The target is bacterioferritin.

Target sequence: MRSHPRVTGFLAQALNHEYSAVQQYLTQASLCTLWGLEDWAEGFRHEAREELGHADLLSQRLLLAGMAPGAGSLRPPRPGRDLEEMLCHDTDLEQAAVELYAEAAAMSTRLRDHEAAALFARLHADEEEHLRHLQELRAALAARR

Starting binder sequence: MKGIKFDWSGLRSKADVDKLVSDAWKAFLRQLKREGKAGSSRKKRRKIYFLRLLRSLLHADFD

The two are predicted to dock like this:
């Protein structure tokens, strides 16, 4: 009926993370546009849209738990000075998301909040896929040197 | 297995890169079908953006 405070704590923490990611990826997309890297700009905009979709799901869950969704203070974006730094900073961001969602899913399962656990597991899988893509792009970029 | 890593060591041409990317796309579609998600345009779009960037980076080695 009511969500456990630990679960709603994870929802709020994740919402902050997702909006921070949206801000970082949109900044990177804009930089890539300015640099004439159109395919990269499109890719970063796509990932920003994915993270915004995550924020929407988290907000809906918080409202169902009777809480006003609030991200709090967002971290300043760390867009990077070139593609290599952009991907490096994004890897750090996505790794943190993977760890957060794994912990949130495990805690929700222990507390028998199966709807929250399913949400966190779904978001975990999405962030793992993004992390794998980042790792492969970084490896390919490094091989060009 | 936690993820699929690409092996670049055998690539000798843009055609080899295109084959690698094509094979990865086909493997991805088979995985979506096994998971019952063959209709997911969202997952397909995300993979297309990734493979497009990967192809571009790997092609540059053969310019």
């Amino acid at each position: 009926m009511r969500s456990h405070p630990r679960v709603t704590g994870f929802l709020a923490q994740a919402l902050n993370h997702e909006y921070s990611a949206v801000q970082q990826y949109l900044t990177q997309a804009s930089l890539c546009t300015l640099w004439g890297l159109e395919d990269w700009a499109e890719g970063f905009r796509h990932e920003a849209r994915e993270e915004l979709g995550h924020a929407d799901l988290l907000s809906q869950r918080l409202l169902l738990a009777g809480m006003a969704p609030g991200a709090g203070s967002l971290r300043p974006p760390r867009p990077g000075r070139d593609l290599e730094e952009m991907l490096c900073h994004d890897t750090d961001l996505e790794q943190a998301a993977v760890e957060l969602y794994a912990e949130a899913a495990a805690m929700s399962t222990r507390l028998r909040d199966h709807e929250a656990a399913a949400l966190f597991a779904r978001l975990h899988a999405d962030e793992e896929e993004h992390l794998r893509h980042l790792q492969e792009l970084r490896a390919a970029l490094a091989a060009r040197r | 297995m936690k993820g699929i890593k690409f092996d670049w060591s055998g690539l000798r041409s843009k055609a080899d890169v295109d084959k690698l990317v094509s094979d990865a796309w086909k493997a991805f579609l088979r995985q979506l079908k096994r998971e019952g998600k063959a209709g997911s345009s969202r997952k397909k779009r995300r993979k297309i953006y990734f493979l497009r960037l990967l192809r571009s980076l790997l092609h540059a080695d053969f310019d």

All structures and changes in binding described here come from computation, not from measurement.

## Trial 1: Position 46

The change p.Arg46Met, in the binder's second helix, sharply reduces predicted binding. In the starting design, Arg46 forms salt bridges with target Glu47 and Glu129, hydrogen-bonds to the backbone of Asp126, and rests against His46 and His130. Methionine has no charge or side-chain hydrogen-bond donor, which probably suits this acidic patch poorly, although the variant cannot be placed reliably on the target. The starting design remains the running best.

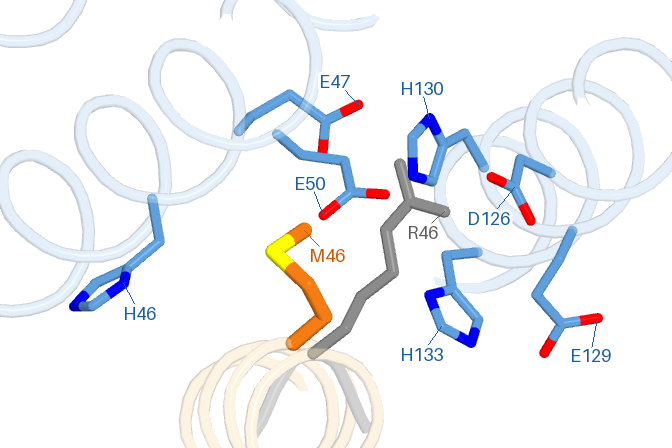
The change p.Arg46Met, with the old side chain in gray, the new one in orange, and target residues including Glu47, Asp126 and Glu129 in blue. Each close-up shows one of several predicted models, with close polar atoms joined by dashes; the description keeps to bonds found in a majority of the models.

## Trial 2: Position 42

One helical turn earlier, p.Arg42Lys underperforms in silico. Binder Arg42 pairs with both Glu50 and Asp126 of the target, whereas lysine only grazes Glu50. Since the charge is the same, the likely difference is arginine's longer reach and broad guanidinium group. Arg42 stays.

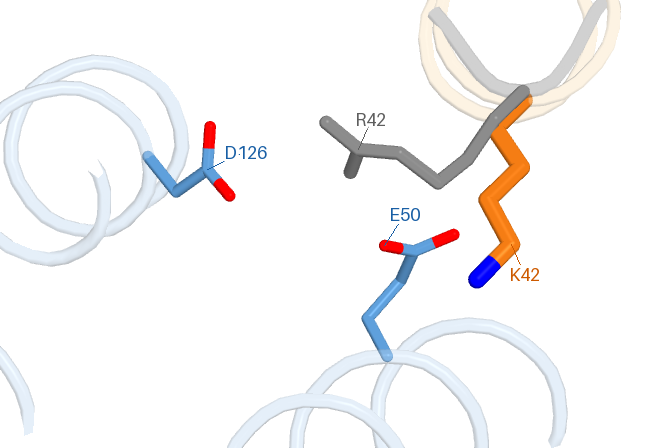
The change p.Arg42Lys beside target Glu50 and Asp126.

## Trial 3: Position 53

With p.Leu53Met, also in the second helix, predicted binding is greatly improved. Leucine contacts target Asp39, Trp40 and Leu137. Methionine keeps the latter two, exchanges Asp39 for Gly43, and adds a backbone hydrogen bond with Trp40. Its flexible, unbranched chain plausibly fits the space that glycine leaves on the target helix. Binder Trp8, Tyr49 and Leu54 also gain contacts, with target Ala143, Gly43 and Leu137 respectively. This variant becomes the running best.

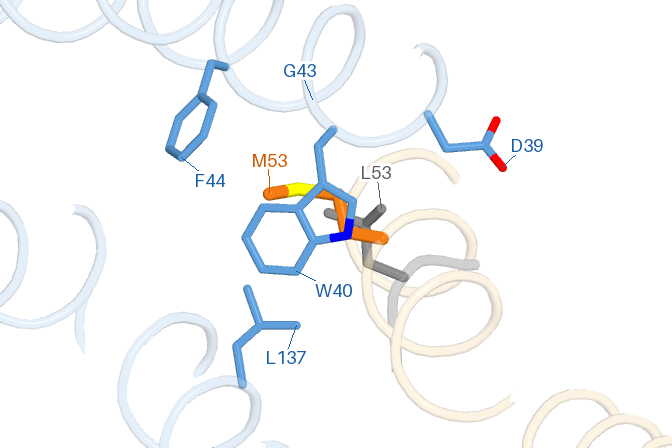
The change p.Leu53Met among target Asp39, Trp40, Gly43, Phe44 and Leu137.

## Trial 4: Position 61

Near the binder's C-terminus, p.Asp61Gln is predicted to be neutral. Aspartate forms a salt bridge with target Arg144, while glutamine keeps the contact without the charge pairing. The bridge therefore seems to contribute little, as is common where water competes for charged groups. The running best keeps Asp61.

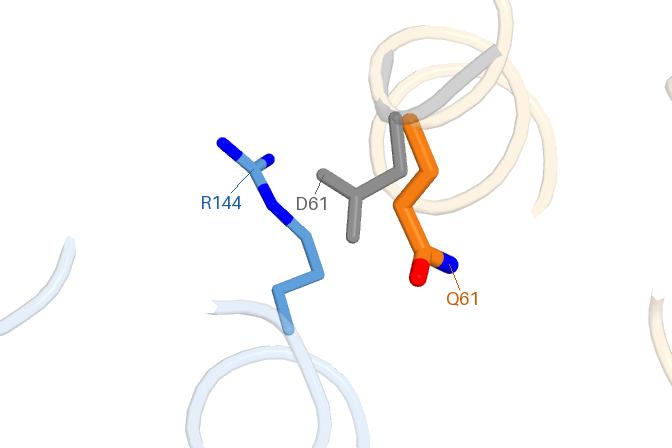
The change p.Asp61Gln next to target Arg144.

## Trial 5: Position 46

Repeated with Met53 in place, p.Arg46Met ranks far lower than the running best. Here methionine lies against target Glu129, His130 and His133, but arginine's salt bridges and hydrogen bond are gone. Binder Phe6 also loses touch with target Glu136. Nonpolar contact apparently cannot replace polar bonds at this site, and the change is dropped.

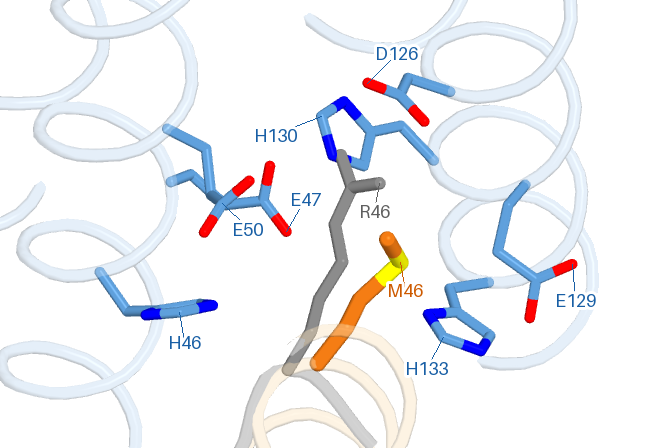
The change p.Arg46Met near target Glu129, His130 and His133.

## Trial 6: Position 57

The predicted effect of p.Leu57Ile, late in the second helix, is negative. Leucine sits against target Trp40, Ala140 and Leu141, and isoleucine reaches Leu137 and Arg144 as well. However, binder Met53 loses its backbone hydrogen bond with target Trp40, and binder Ser56 shifts from Asp39 to Trp40. The altered shape may unsettle its neighbors enough to outweigh the extra contacts. Leu57 is retained.

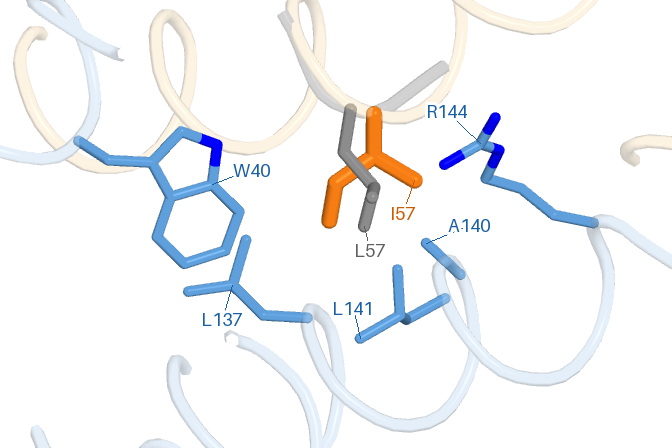
The change p.Leu57Ile with target Trp40, Leu137, Ala140, Leu141 and Arg144.

## Trial 7: Positions 46 and 49

Together, p.Arg46Val and p.Tyr49Phe reduce predicted binding. Valine touches target His46 and Glu50 but makes none of arginine's polar bonds. One turn along the helix, phenylalanine preserves tyrosine's contacts with target Glu42, Gly43 and His46. The contacts point toward position 46, but this trial cannot separate the two effects. Neither change is kept.

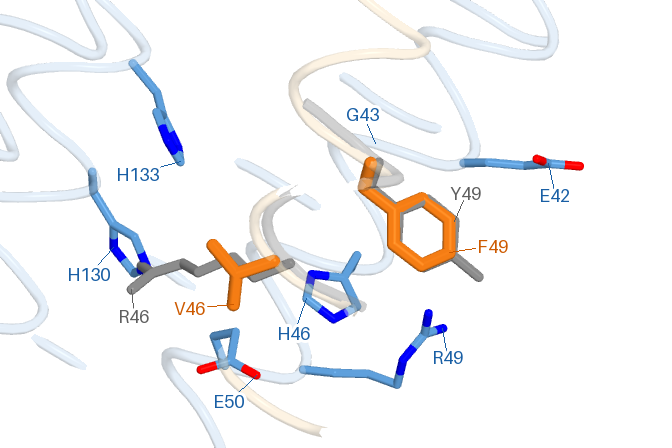
The changes p.Arg46Val and p.Tyr49Phe near target Glu42, Gly43, His46 and Glu50.

## Trial 8: Position 56

In the second helix, p.Ser56Tyr is predicted to be strongly deleterious. The small serine lies against target Asp39, whereas tyrosine leaves it for Leu37 and Trp40. Losing the fit at Asp39 may matter, although the contacts alone do not explain so large a penalty. Ser56 stays.

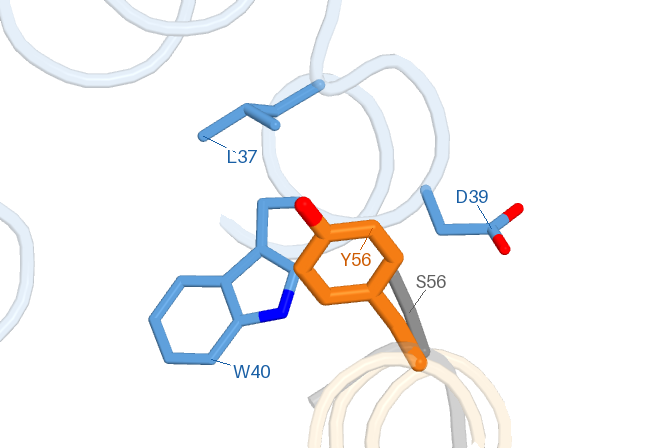
The change p.Ser56Tyr beside target Leu37, Asp39 and Trp40.

## Trial 9: Position 46

Predicted binding is essentially unchanged by p.Arg46Asn. Asparagine gives up arginine's salt bridges but hydrogen-bonds to target His46 and Glu129. Set beside the methionine and valine variants, this suggests that the site needs polar bonding more than a positive charge. With no gain, the running best keeps Arg46.

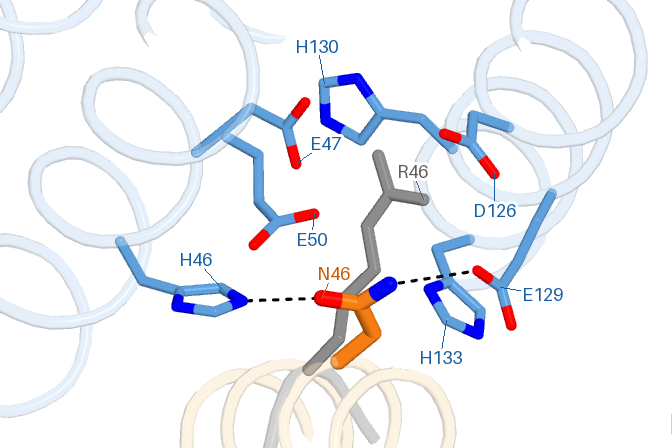
The change p.Arg46Asn among target residues including His46, Asp126 and Glu129.

## Trial 10: Position 56

The variant carrying p.Ser56Trp underperforms the running best in silico. Like tyrosine, tryptophan abandons target Asp39, in this case for Leu37, Trp40 and Leu83. Binder Arg52 gains a salt bridge with target Glu42, while binder Trp8 loses contact with target Ala139. Making room for the large ring may shift the binder unfavorably, and the change is set aside.

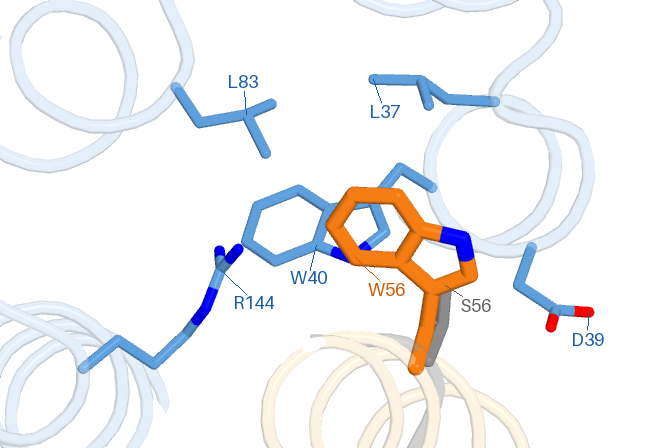
The change p.Ser56Trp with target Leu37, Asp39, Trp40 and Leu83.

## Trial 11: Position 8

In the binder's N-terminal loop, p.Trp8Tyr improves predicted binding. Both rings cover target Ala139, Ala140 and Ala143, but tyrosine also hydrogen-bonds to Glu136. The benefit probably comes from matching both features of this surface, with a ring for the small nonpolar side chains and a hydroxyl for the neighboring carboxylate. Tyr8 joins Met53 in the running best.

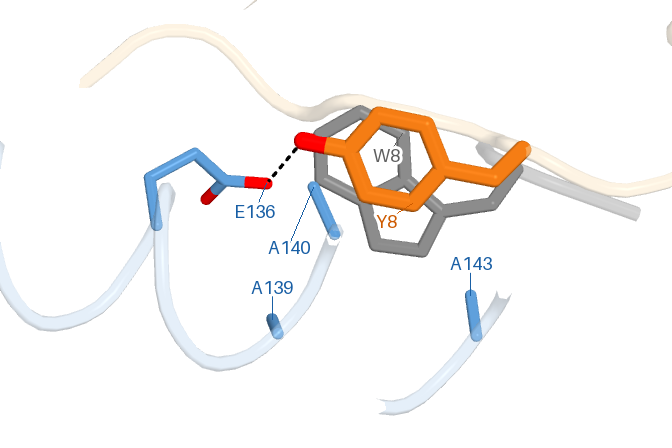
The change p.Trp8Tyr against target Glu136, Ala139, Ala140 and Ala143.

## Trial 12: Position 47

The charge reversal p.Lys47Glu, in the second helix, ranks about level with the running best. Lysine's salt bridge with target Glu129 gives way to a close approach of like charges, while the hydrogen bond to His133 survives. Binder Lys43 now pairs with target Glu129, which may offset the repulsion. The change is not carried forward.

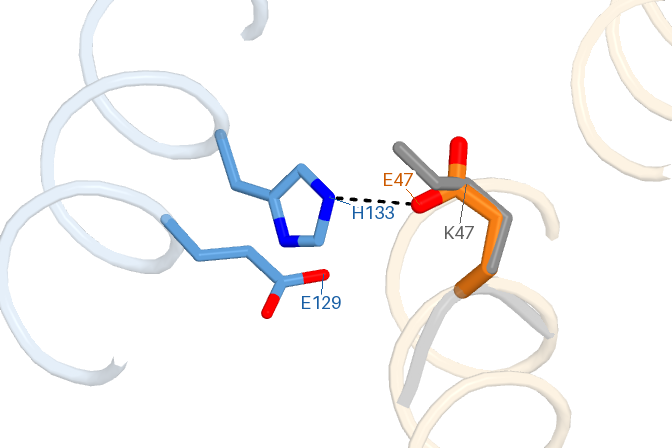
The change p.Lys47Glu beside target Glu129 and His133.

## Trial 13: Position 50

Midway along the second helix, p.Phe50Leu has a large negative predicted effect. Phenylalanine spans target His133, Glu136 and Leu137, and the smaller leucine no longer reaches Glu136. The hydrogen bonds from binder Tyr8 to target Glu136 and from binder Lys47 to target His133 also disappear. The phenyl ring appears both to fill this site and to steady the interactions around it, and Phe50 is kept.

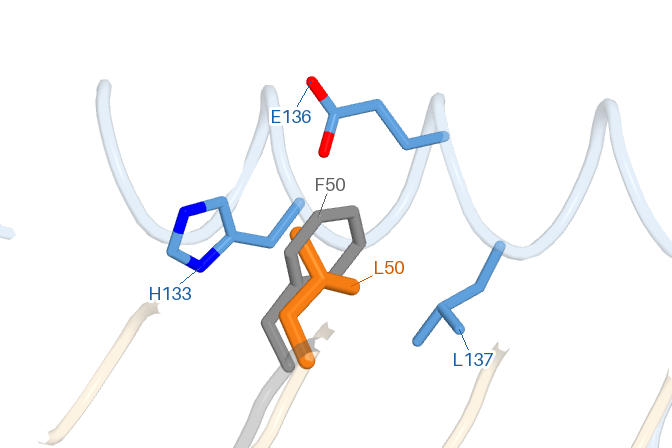
The change p.Phe50Leu with target His133, Glu136 and Leu137.

## Trial 14: Positions 8 and 50

Combining p.Tyr8Glu with p.Phe50Ile greatly reduces predicted binding. No dependable bound structure emerges, so the new contacts are unknown. The pair removes two aromatic rings from the same target helix and could bring a negative charge near target Glu136. Either change or both may be responsible, and both are discarded.

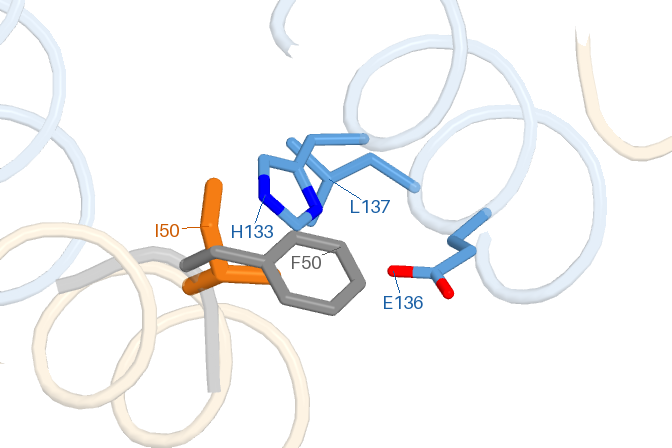
The change p.Phe50Ile near target His133, Glu136 and Leu137.

## Trial 15: Position 50

With p.Phe50His, the design ranks lower. Histidine retains contact with target His133 but not with Glu136 or Leu137, and binder Tyr8 and Lys47 again lose their hydrogen bonds. A smaller, more polar ring seems unable to cover the surface that phenylalanine does, so aromatic character alone is probably insufficient. The running best stands.

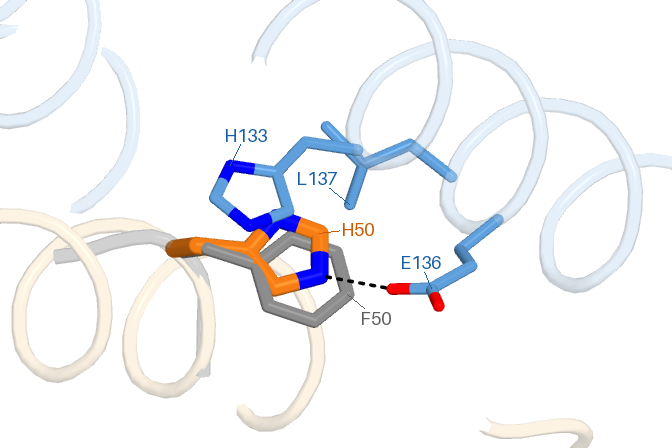
The change p.Phe50His beside target His133, Glu136 and Leu137.

## Trial 16: Position 46

Now made alongside Tyr8, p.Arg46Asn is again predicted to be neutral. Hydrogen bonds to target His46 and Glu129 replace arginine's salt bridge with Glu47 and its bond to the Asp126 backbone. The repeat supports the idea that different polar arrangements can serve this patch about equally well. Arg46 remains.

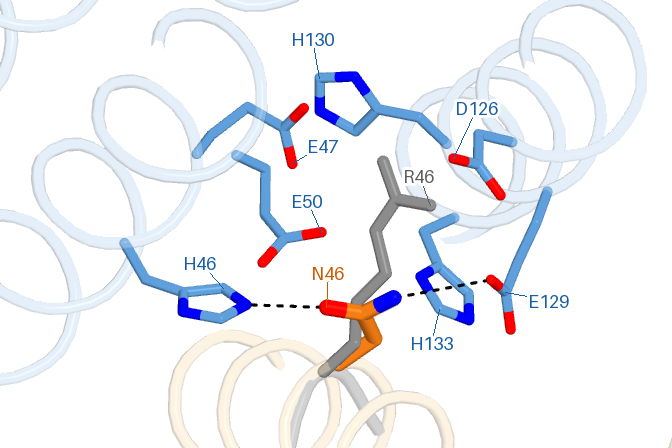
The change p.Arg46Asn near target His46, Glu47, Asp126 and Glu129.

## Trial 17: Position 57

The change p.Leu57Glu is predicted to be deleterious. Glutamate keeps leucine's contacts with target Trp40, Ala140, Leu141 and Arg144, and adds a salt bridge to that arginine. The cost of placing a carboxylate among nonpolar groups probably exceeds this gain. As with isoleucine, binder Met53 also loses its backbone hydrogen bond with target Trp40. Leu57 stays.

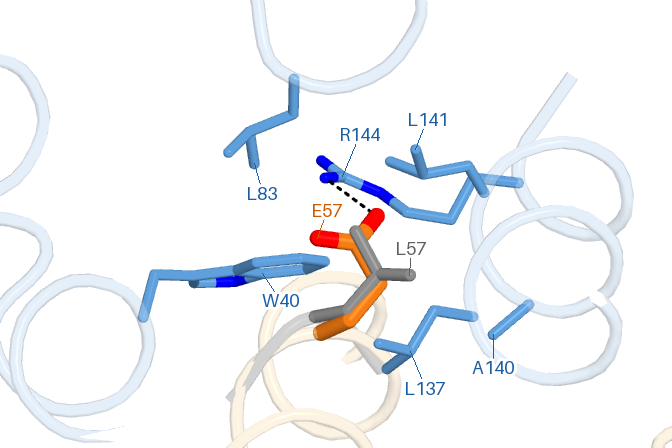
The change p.Leu57Glu among target Trp40, Ala140, Leu141 and Arg144.

## Trial 18: Positions 47 and 56

Pairing p.Lys47Thr with p.Ser56Phe leaves predicted binding about the same. Threonine loses lysine's bonds to target Glu129 and His133, only brushing the latter. Phenylalanine reaches target Leu37 and Trp40 while, unlike tyrosine and tryptophan, staying in contact with Asp39. That could explain why this ring is tolerated, but the two changes might also cancel each other. Neither is adopted.

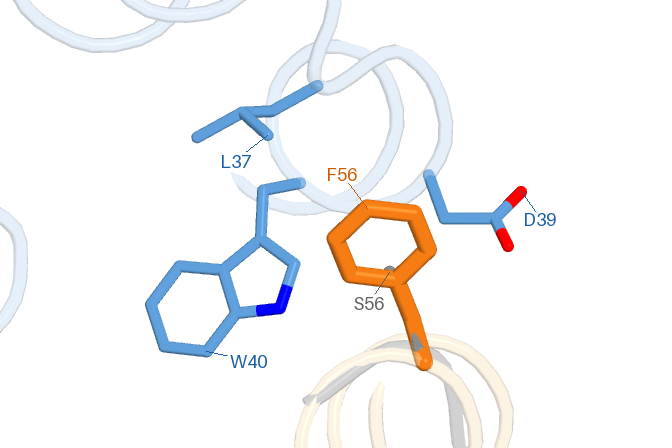
The change p.Ser56Phe with target Leu37, Asp39 and Trp40.

## Trial 19: Positions 43 and 47

The variant with p.Lys43Leu and p.Lys47Phe, one helical turn apart, outperforms the running best in silico. Local contacts do not explain why: position 43 has no stable target partner before or after, and Phe47 only skims target His133, giving up lysine's salt bridge and hydrogen bond. The effect may be indirect, since binder Met1 gains a backbone hydrogen bond with target Glu129 and settles against Arg132 and His133. Neither change can be credited alone, and both are carried forward.

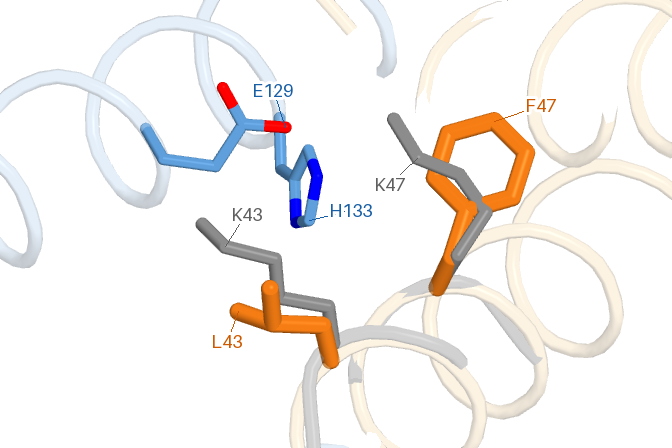
The changes p.Lys43Leu and p.Lys47Phe with target Glu129 and His133.

## What the predictions favor

The best design overall carries p.Trp8Tyr, p.Lys43Leu, p.Lys47Phe and p.Leu53Met, and its predicted binding is greatly improved over the start.

Final binder sequence: MKGIKFDYSGLRSKADVDKLVSDAWKAFLRQLKREGKAGSSRLKRRFIYFLRMLRSLLHADFD

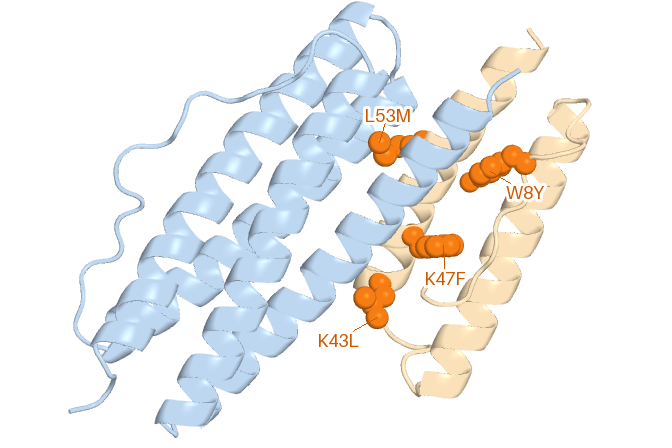
The whole final complex, with the target in pale blue, the binder in pale orange, and side chains that differ from the start as orange spheres.

The predictions favor a helix that presents well-fitted nonpolar side chains to the target surface around Trp40 and Leu137. On the binder, that means a phenyl ring at position 50, a flexible methionine at 53 and leucine at 57. From the loop, tyrosine at position 8 covers the target's alanine patch while bonding to Glu136.

The acidic end of the site favors polar partners. Arginine at binder position 42 reaches both target Glu50 and Asp126, and position 46 does best with a hydrogen-bonding side chain, either arginine or asparagine. The salt bridges from binder positions 47 and 61 appear dispensable, and Leu43 with Phe47 is favored as a pair.

The predictions argue against lysine at binder position 42, nonpolar residues at 46, smaller side chains at 50, and isoleucine or glutamate at 57. At 56, serine is preferred to tyrosine or tryptophan, while phenylalanine is tolerated in the one pairing tried. Across these positions, an added contact or salt bridge is no assurance of better predicted binding, especially when neighboring interactions are lost in exchange.